# Side-chain replacements in a minibinder against phosphatase YniC

An arginine, its long charged side chain set beside a proline at the start of a short helix, distinguishes the site considered here. The target is phosphatase YniC from Pasteurellaceae, possibly a single domain of it, and the binder is a helical protein of 72 residues. Nothing here is measured in a laboratory: structures and outcomes alike are computed.

Target sequence: MKFQAVIFDMDGVLIDSEPFWKQAGVEVFGQIGIPVSLQEMQELTGMPALGIVKTVYQRYQQMPVPVEEMVKRMNDCAISMILENKPLMPNVPETLEKLTALGCKLAVASASPRYLLEQITERCGIASYFQYLSSATELDYNKPHPQVYLHAAQQLGVESQACLGVEDSVLGMTAVKAASMRCAVIPAPVERKDPRWALADYQLEQLAQIPEICA

Starting binder: SFEEEFRRVFTEGIREAFKLGGEDAIEAIYYLLELLEELWELANSGDFSDEELIRLLRDYYREFRRFRRRFR

The two are predicted to dock like this:
Amino acid sequence: MKFQAVIFDMDGVLIDSEPFWKQAGVEVFGQIGIPVSLQEMQELTGMPALGIVKTVYQRYQQMPVPVEEMVKRMNDCAISMILENKPLMPNVPETLEKLTALGCKLAVASASPRYLLEQITERCGIASYFQYLSSATELDYNKPHPQVYLHAAQQLGVESQACLGVEDSVLGMTAVKAASMRCAVIPAPVERKDPRWALADYQLEQLAQIPEICA
Amino acid sequence: SFEEEFRRVFTEGIREAFKLGGEDAIEAIYYLLELLEELWELANSGDFSDEELIRLLRDYYREFRRFRRRFR
């Protein structure tokens, strides 16, 4: 087998979480009388929750609830929706089964807190595939710093050069390559022509292609 | 072409940023990504020739290198 370990990002690779962030924003702002639309939330995609709240408050010239409390409400709402809906990306269980059958060690490397990684992987029925869940919130740096990937590799007992990192973002790809790993990216269709993907070792259309790379 | 040069500059810039180490590398990477994102948007606008985009890319990379020197 070509790789001893495969280390996955969670959001956008294993879990289709983006729609729930947008829905959560619409919901929690609506509860306090700010009628933000789904389109407005989509325009703010990629911004941290704190930035989203500040931008909406500035745009609507209101601050009915402290910013930090709104961030918490958005997070709680999105998390609740994700746990209820169990939104696996396509072909996730099949891919993880094939990699396990090849003898690959599997881990997650994510910006999300550990408890969330545990809850989401358990509720989606994929927790048993992973030997470790690496959370950047327990470390010194977030992506694009390689620390979350290096930590995952360390916990698996695998050298970086024998690891494949799987990502959907430029920042995540940068973190994988900075960790001295091989990188497969699965960009959203609208982003596939971004020349920055040239940093990756593999640009794929779907997760199901990963076992072929590892065989 | 502009896309080939963009890829070379991105790869080179990331490698150069990581030579700084720690938080300095991260800050330099964010700055580089911001500059290249602006240039990517210009390339997608259709308003510029490949030659113009390559010249802008080289100017942006010089700006990145000046920014990087403030750390080391």

Each variant is made from, and compared with, the best design so far, called the template. All replacements are in the binder, and every residue numbered above 72 belongs to the target. At the outset, the binder's first helix runs from the target's Pro195 and Arg196 toward Ala178, while its second lies against Pro144, His145 and Leu171.

## Phe6Lys and Glu37Lys

These replacements yield a binder predicted to grip the target about as firmly as the starting design. Phe6, in helix 1, rests on Pro195 and Arg196, whereas lysine only grazes Ala198. In helix 2, Lys37 reaches Pro195 where glutamate brushed Arg196, and Thr11 also settles against Lys177. Losses and gains may cancel, and the template is unchanged.

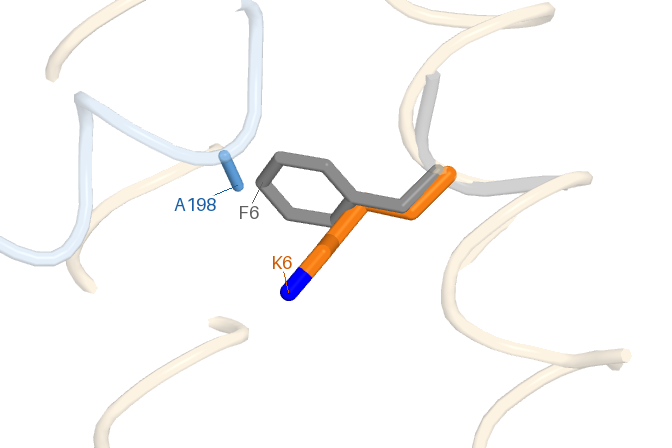
Phe6Lys near Ala198, with the old binder laid onto the new pose, the old side chain gray, the new one orange and target residues blue. The close-ups each come from a single predicted structure, whose polar contacts are dashed; some don't hold up in repeat predictions, and the text doesn't count them.

## Phe10Met and Ile26His

The computed outcome of this pair is negative for binding. In the template, Phe10 of helix 1 lies against Met173, Arg196 and Leu199, and Ile26 of helix 2 against Pro144 and His145. The variant cannot be placed reliably on the target. Losing a rigid ring or adding a polar one could each disturb nonpolar packing, and neither replacement is kept.

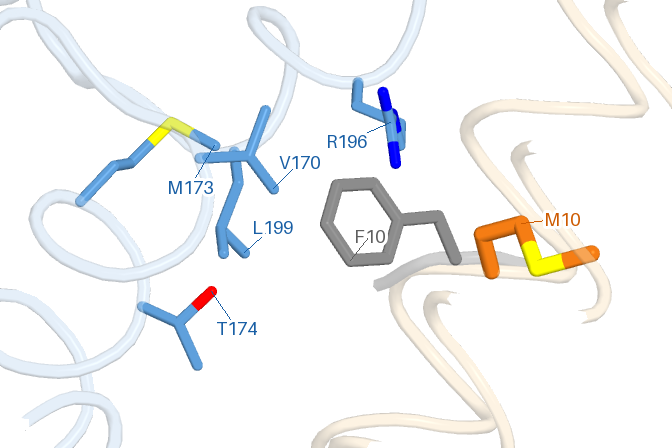
Phe10Met on the template's pose, among Val170, Met173, Thr174, Arg196 and Leu199.

## Ile14Arg

Under Ile14Arg, the predicted affinity moves downward. Ile14 projects from helix 1 onto Thr174, and with arginine the model finds no dependable binding arrangement. A long, charged side chain probably fits poorly into a spot suited to a hydrocarbon, so isoleucine stays.

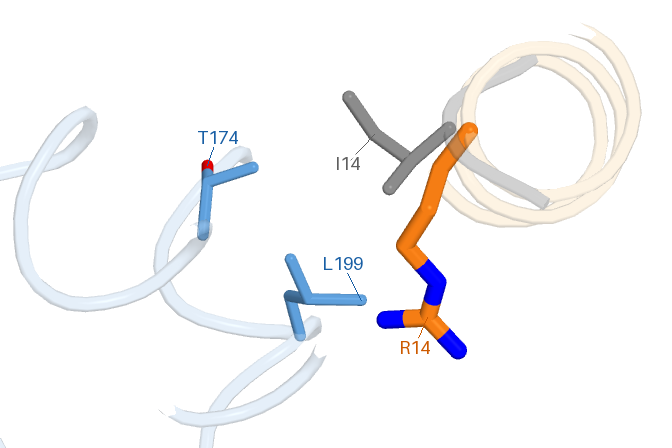
Ile14Arg on the template's pose, beside Thr174 and Leu199.

## Ile26Met

With Ile26Met, the expected affinity is higher than the template's. Isoleucine touches both Pro144 and His145 in a target loop, but methionine retains only Pro144, so the contacts alone do not explain the gain. An unbranched, flexible chain may sit more comfortably on the proline ring or favor the binder's helix. This variant becomes the template.

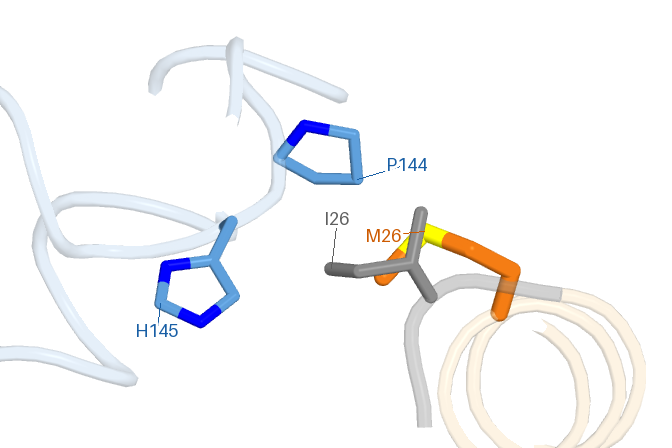
Ile26Met beside Pro144 and His145.

## Thr11Ser and Lys19Arg

Relative to the template, these replacements weaken the modelled association. Both lie in helix 1, where Thr11 lightly touches Lys177 and Leu199 and Lys19 has no consistent partner. The variant has no trustworthy pose. Thr11 is the likelier source because it faces the target, although the pair cannot establish this. Both are discarded.

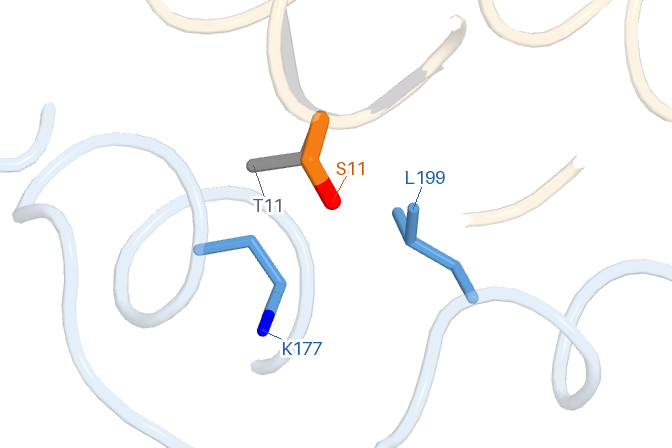
Thr11Ser, from the paired variant, near Lys177 and Leu199.

## Thr11Ser

The predicted verdict on Thr11Ser alone is much worse binding. Serine keeps threonine's hydroxyl but lacks its methyl group, and the complex again fails to settle into a credible arrangement. The light contact with Lys177 and Leu199 hardly accounts for so large a loss, though the methyl may fill a small gap between them. Thr11 is retained.

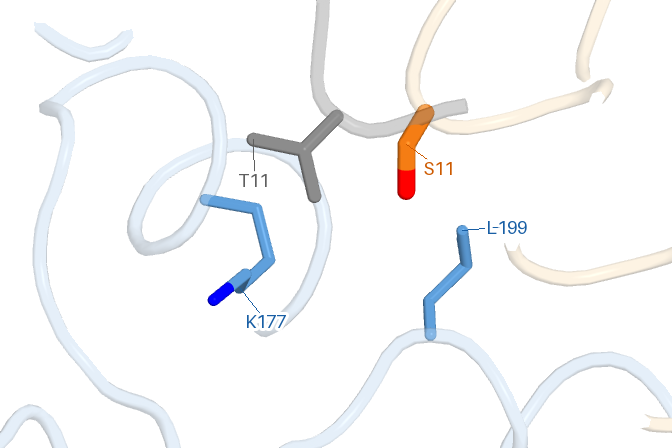
Thr11Ser alone, near Lys177 and Leu199.

## Arg7Leu, Ile14Phe, Phe18Tyr and Glu37Thr

Together these yield a binder expected to hold the target far less firmly. In the template, Arg7 donates a hydrogen bond to the backbone of Ala200, and Ile14 meets Thr174, Ala178 and Leu199. Phe18 nestles among Pro144, His145, Pro146 and Ala178, while Glu37 lies along Pro195 and Arg196.

No reliable pose emerges for the variant. Leucine cannot supply arginine's hydrogen bond, and tyrosine brings a hydroxyl into largely nonpolar surroundings, but no single replacement can be blamed. None is carried forward.

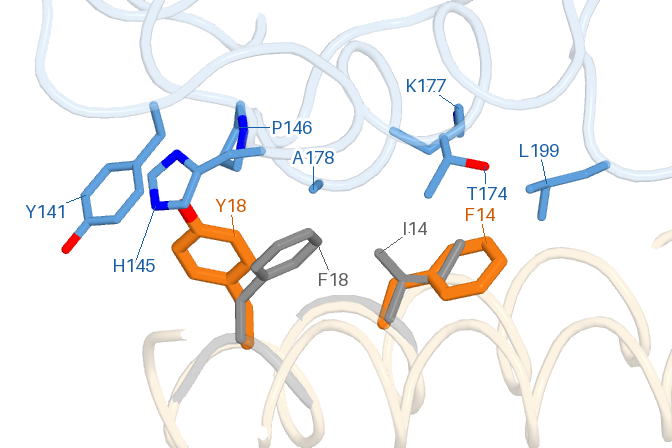
Phe18Tyr and Ile14Phe on the template's pose, with Tyr141, His145, Pro146, Thr174, Lys177, Ala178 and Leu199.

## Gly21Glu

For Gly21Glu, the computed effect on binding is positive. Position 21 lies in the loop between the first two helices, and neither residue keeps contact with the target. Elsewhere, Glu3 gains Ala198, Phe6 moves from Ala198 to Arg196, and Arg7 approaches the like-charged Lys177. Tyr30 and Leu33 lose Leu171 and Val170, respectively.

The benefit appears indirect, perhaps because a less flexible loop changes how the helices are presented. Glu21 joins the template.

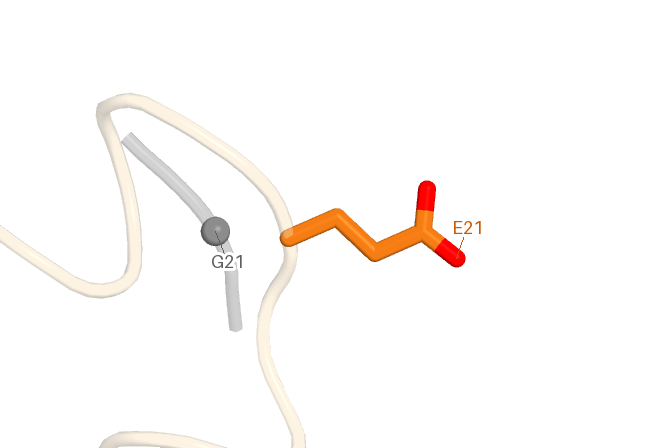
Gly21Glu, with no target residue close enough to be drawn.

## Arg7Gln, Phe10Lys, Glu23Gln and Glu37Asp

Under this combination, the modelled affinity falls sharply. The template's Arg7 hydrogen-bonds to the backbone of Ala198, Leu199 and Ala200 and forms a salt bridge with Asp201. Phe10 leans on Arg196 and Leu199, Glu23 skims Tyr141, and Glu37 pairs with Arg196.

The variant's placement is uncertain. Glutamine lacks arginine's reach and charge, and lysine puts a positive charge where a ring lay beside Arg196. Either could contribute, as could the other two replacements, and the template stands.

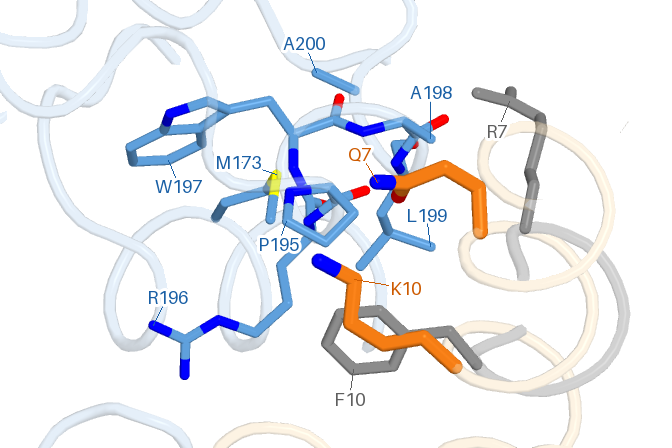
Arg7Gln and Phe10Lys on the template's pose, with Met173 and the stretch from Pro195 to Ala200.

## Glu37Gly and Phe67Lys

This variant's predicted affinity is higher than the template's. Gly37 gives up the salt bridge to Arg196 and only brushes that residue and Pro195. Position 67, in helix 3, stays clear of the interface.

The binder shifts on the target: Phe6 returns to Ala198, Thr11 meets Lys177, and Arg15 reaches Ala178. Glu3 leaves Ala198, Phe6 leaves Arg196, and Arg7 escapes the nearby charge of Lys177. A better seating of helix 1 may outweigh the lost ion pair, although the two replacements cannot be credited separately. Both are carried forward.

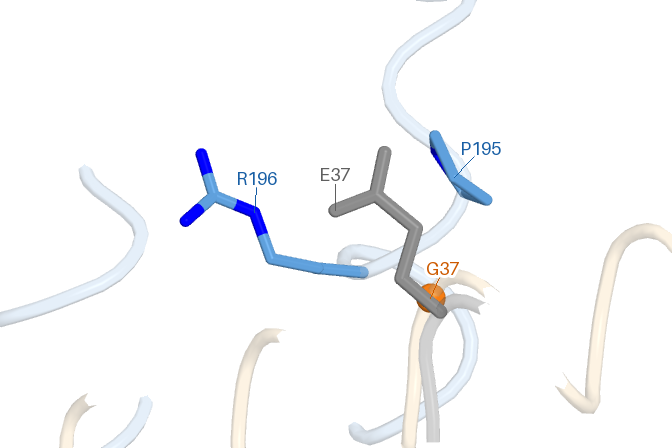
Glu37Gly near Pro195 and Arg196, with the old binder laid onto the new pose.

## Thr11Ser in the Gly37, Lys67 template

Here Thr11Ser greatly weakens the predicted association. Threonine now sits against Lys177, whereas serine only grazes Lys177 and Leu199. This supports the inference that the methyl group helps fill the space beside the lysine's hydrocarbon stem, and threonine remains.

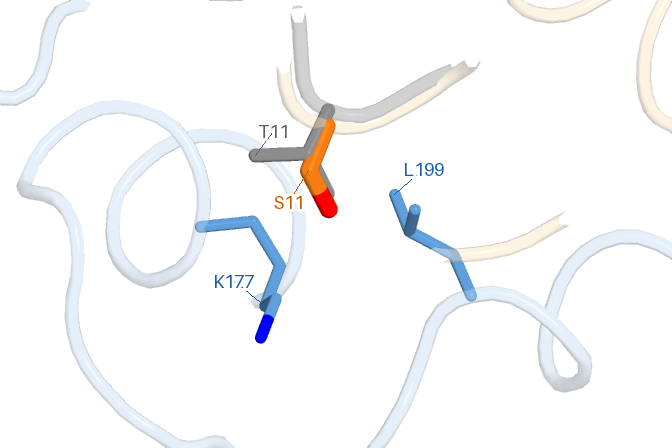
Thr11Ser beside Lys177 and Leu199.

## Leu35Ser

With Leu35Ser, computed binding holds roughly steady. This helix 2 position has no lasting contact with the target before or after, which may explain why a small polar residue is tolerated. The template keeps leucine.

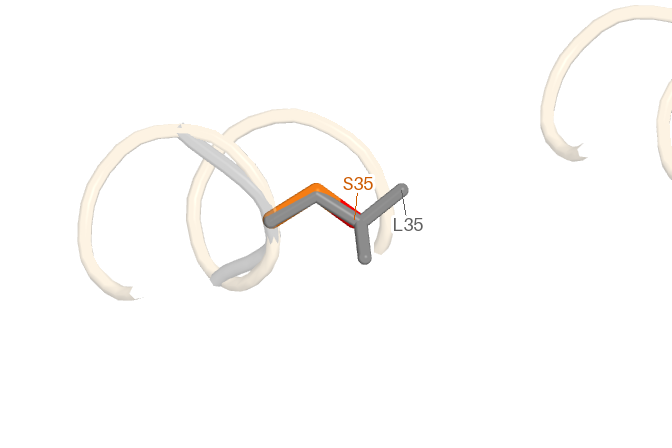
Leu35Ser, with no target residue within drawing range.

## Leu56Met

Leu56Met yields a binder predicted to grip about as firmly as the template. Neither side chain engages the target from this position in helix 3, and both are hydrophobic and similar in size. The replacement is not adopted.

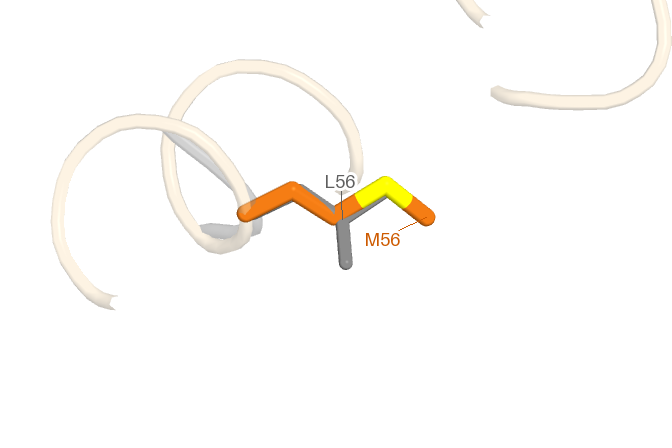
Leu56Met, with no target residue near enough to show.

## Arg7Trp and Trp40Ile

The computed outcome of these replacements is strongly negative for binding. Arg7 lies on Leu199 and hydrogen-bonds to the Ala200 backbone, while Trp40, in helix 2, covers Pro195 and Ala198. The model cannot position the variant with confidence. Tryptophan is unlikely to reproduce arginine's bonding geometry, and isoleucine offers much less surface than an indole ring, so both ends of this patch may suffer. Neither is kept.

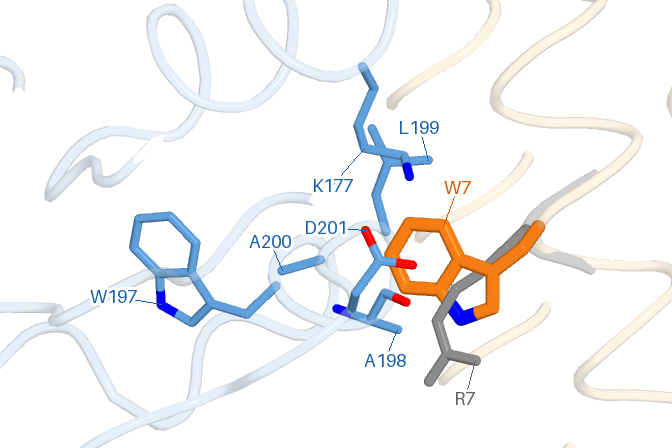
Arg7Trp on the template's pose, with Lys177 and the stretch from Trp197 to Asp201.

## Ile29Val

Under Ile29Val, the expected affinity hardly moves. Ile29, in helix 2, rests on Thr174, while the shorter valine just reaches Thr174 and Pro144. Ile14 also loses its contact with Ala178. Close packing at position 29 seems dispensable, and the template is unchanged.

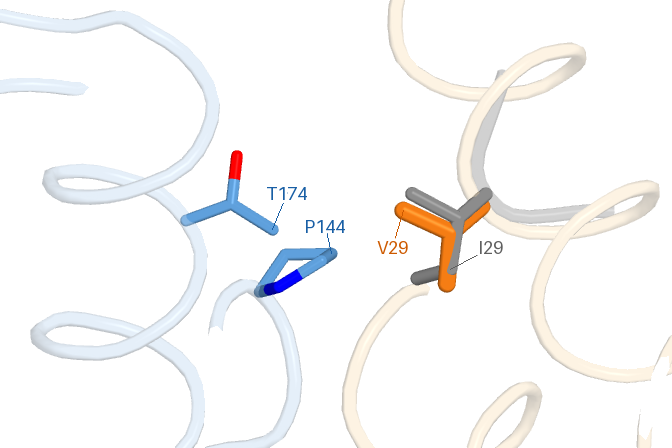
Ile29Val near Pro144 and Thr174.

## Arg15Tyr, Phe18Arg, Leu36Ser and Gly37Asp

The modelled affinity of this variant is far lower than the template's. Tyr15 loses arginine's contact with Ala178 and its hydrogen bond to Ser180, which it merely brushes. Arg18 keeps Pro146 and Ala178 and bonds to the latter's backbone, but surrenders Pro144 and His145. Ser36 retains Arg196 without leucine's contact with Leu199, and Asp37 forms a salt bridge to Arg196.

The pose also shifts. Glu3, Met26 and Ile29 gain Ala198, His145 and Pro144, respectively, while Thr11 loses Lys177, Ile29 loses Thr174 and Leu33 loses Val170. The new polar bonds apparently fail to repay the lost packing, and all four replacements are dropped.

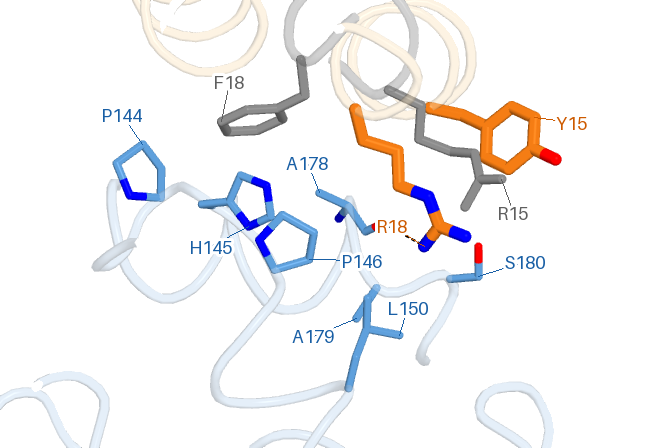
Phe18Arg and Arg15Tyr, with Pro144, His145, Pro146, Leu150, Ala178, Ala179 and Ser180.

## Ile14Phe, Arg15Val, Ile29Val and Asn44Gln

Relative to the template, this set strengthens the predicted association. Phe14 keeps Thr174 and Leu199 but releases Ala178, and Val15 rests on Ala178 without arginine's hydrogen bond to Ser180. Val29 touches Pro144 and Thr174 lightly, and position 44 remains off the interface. Tyr30 and Leu33 lose Leu171 and Val170.

Ile29Val alone has little effect, so a better nonpolar fit at positions 14 and 15 is a plausible, unproven explanation. Phe14 also occurs in an earlier variant that fares much worse, suggesting that its companions matter. All four are kept.

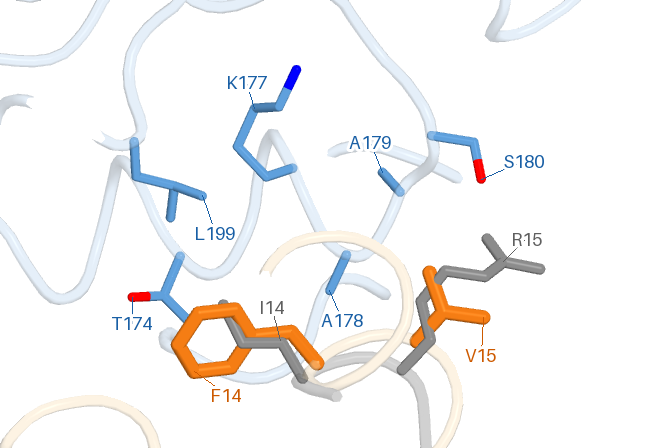
Ile14Phe and Arg15Val, with Thr174, Lys177, Ala178, Ala179, Ser180 and Leu199.

## The resulting design

This last variant is the best overall, with a confidently modelled interface and far better predicted binding than the start. It carries Ile14Phe, Arg15Val, Gly21Glu, Ile26Met, Ile29Val, Glu37Gly, Asn44Gln and Phe67Lys.

Final binder: SFEEEFRRVFTEGFVEAFKLEGEDAMEAVYYLLELLGELWELAQSGDFSDEELIRLLRDYYREFRRKRRRFR

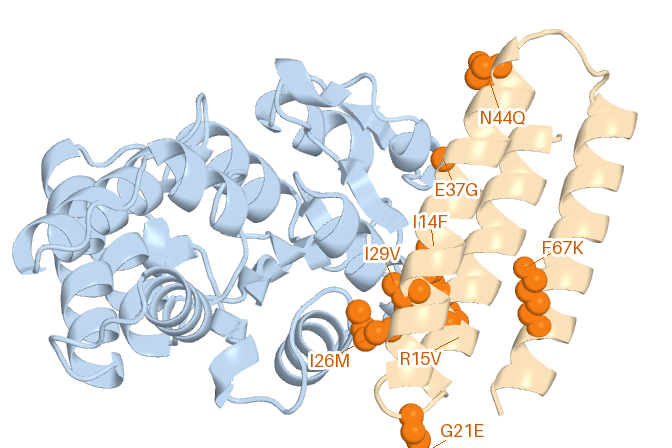
The final complex, with the target pale blue, the binder pale orange and side chains that differ from the start as orange spheres.

## What the target asks of a binder

The predictions favor a mainly nonpolar face spanning two helices. In helix 1, Phe14 covers the target's Thr174 and Leu199, Val15 meets Ala178, Phe18 lies against the segment from Pro144 to Pro146, and Phe6 rests on Ala198. In helix 2, flexible Met26 suits Pro144, Leu36 meets Arg196 and Leu199, Trp40 covers Pro195 and Ala198, and Glu41 adjoins Pro195.

Two polar residues complete this face. Threonine at position 11, beside Lys177, has the clearest support. Arginine at position 7 bonds to the Ala200 backbone, and every variant lacking it fares much worse, though always with other replacements present.

The predictions argue against serine at 11 and arginine at 14 and, less directly, against replacing Phe10, Phe18, Leu36 or Trp40. A salt bridge from position 37 to Arg196 appears unnecessary. Positions 29, 35 and 56 tolerate the replacements tried, while glutamate at 21 is favored without touching the target.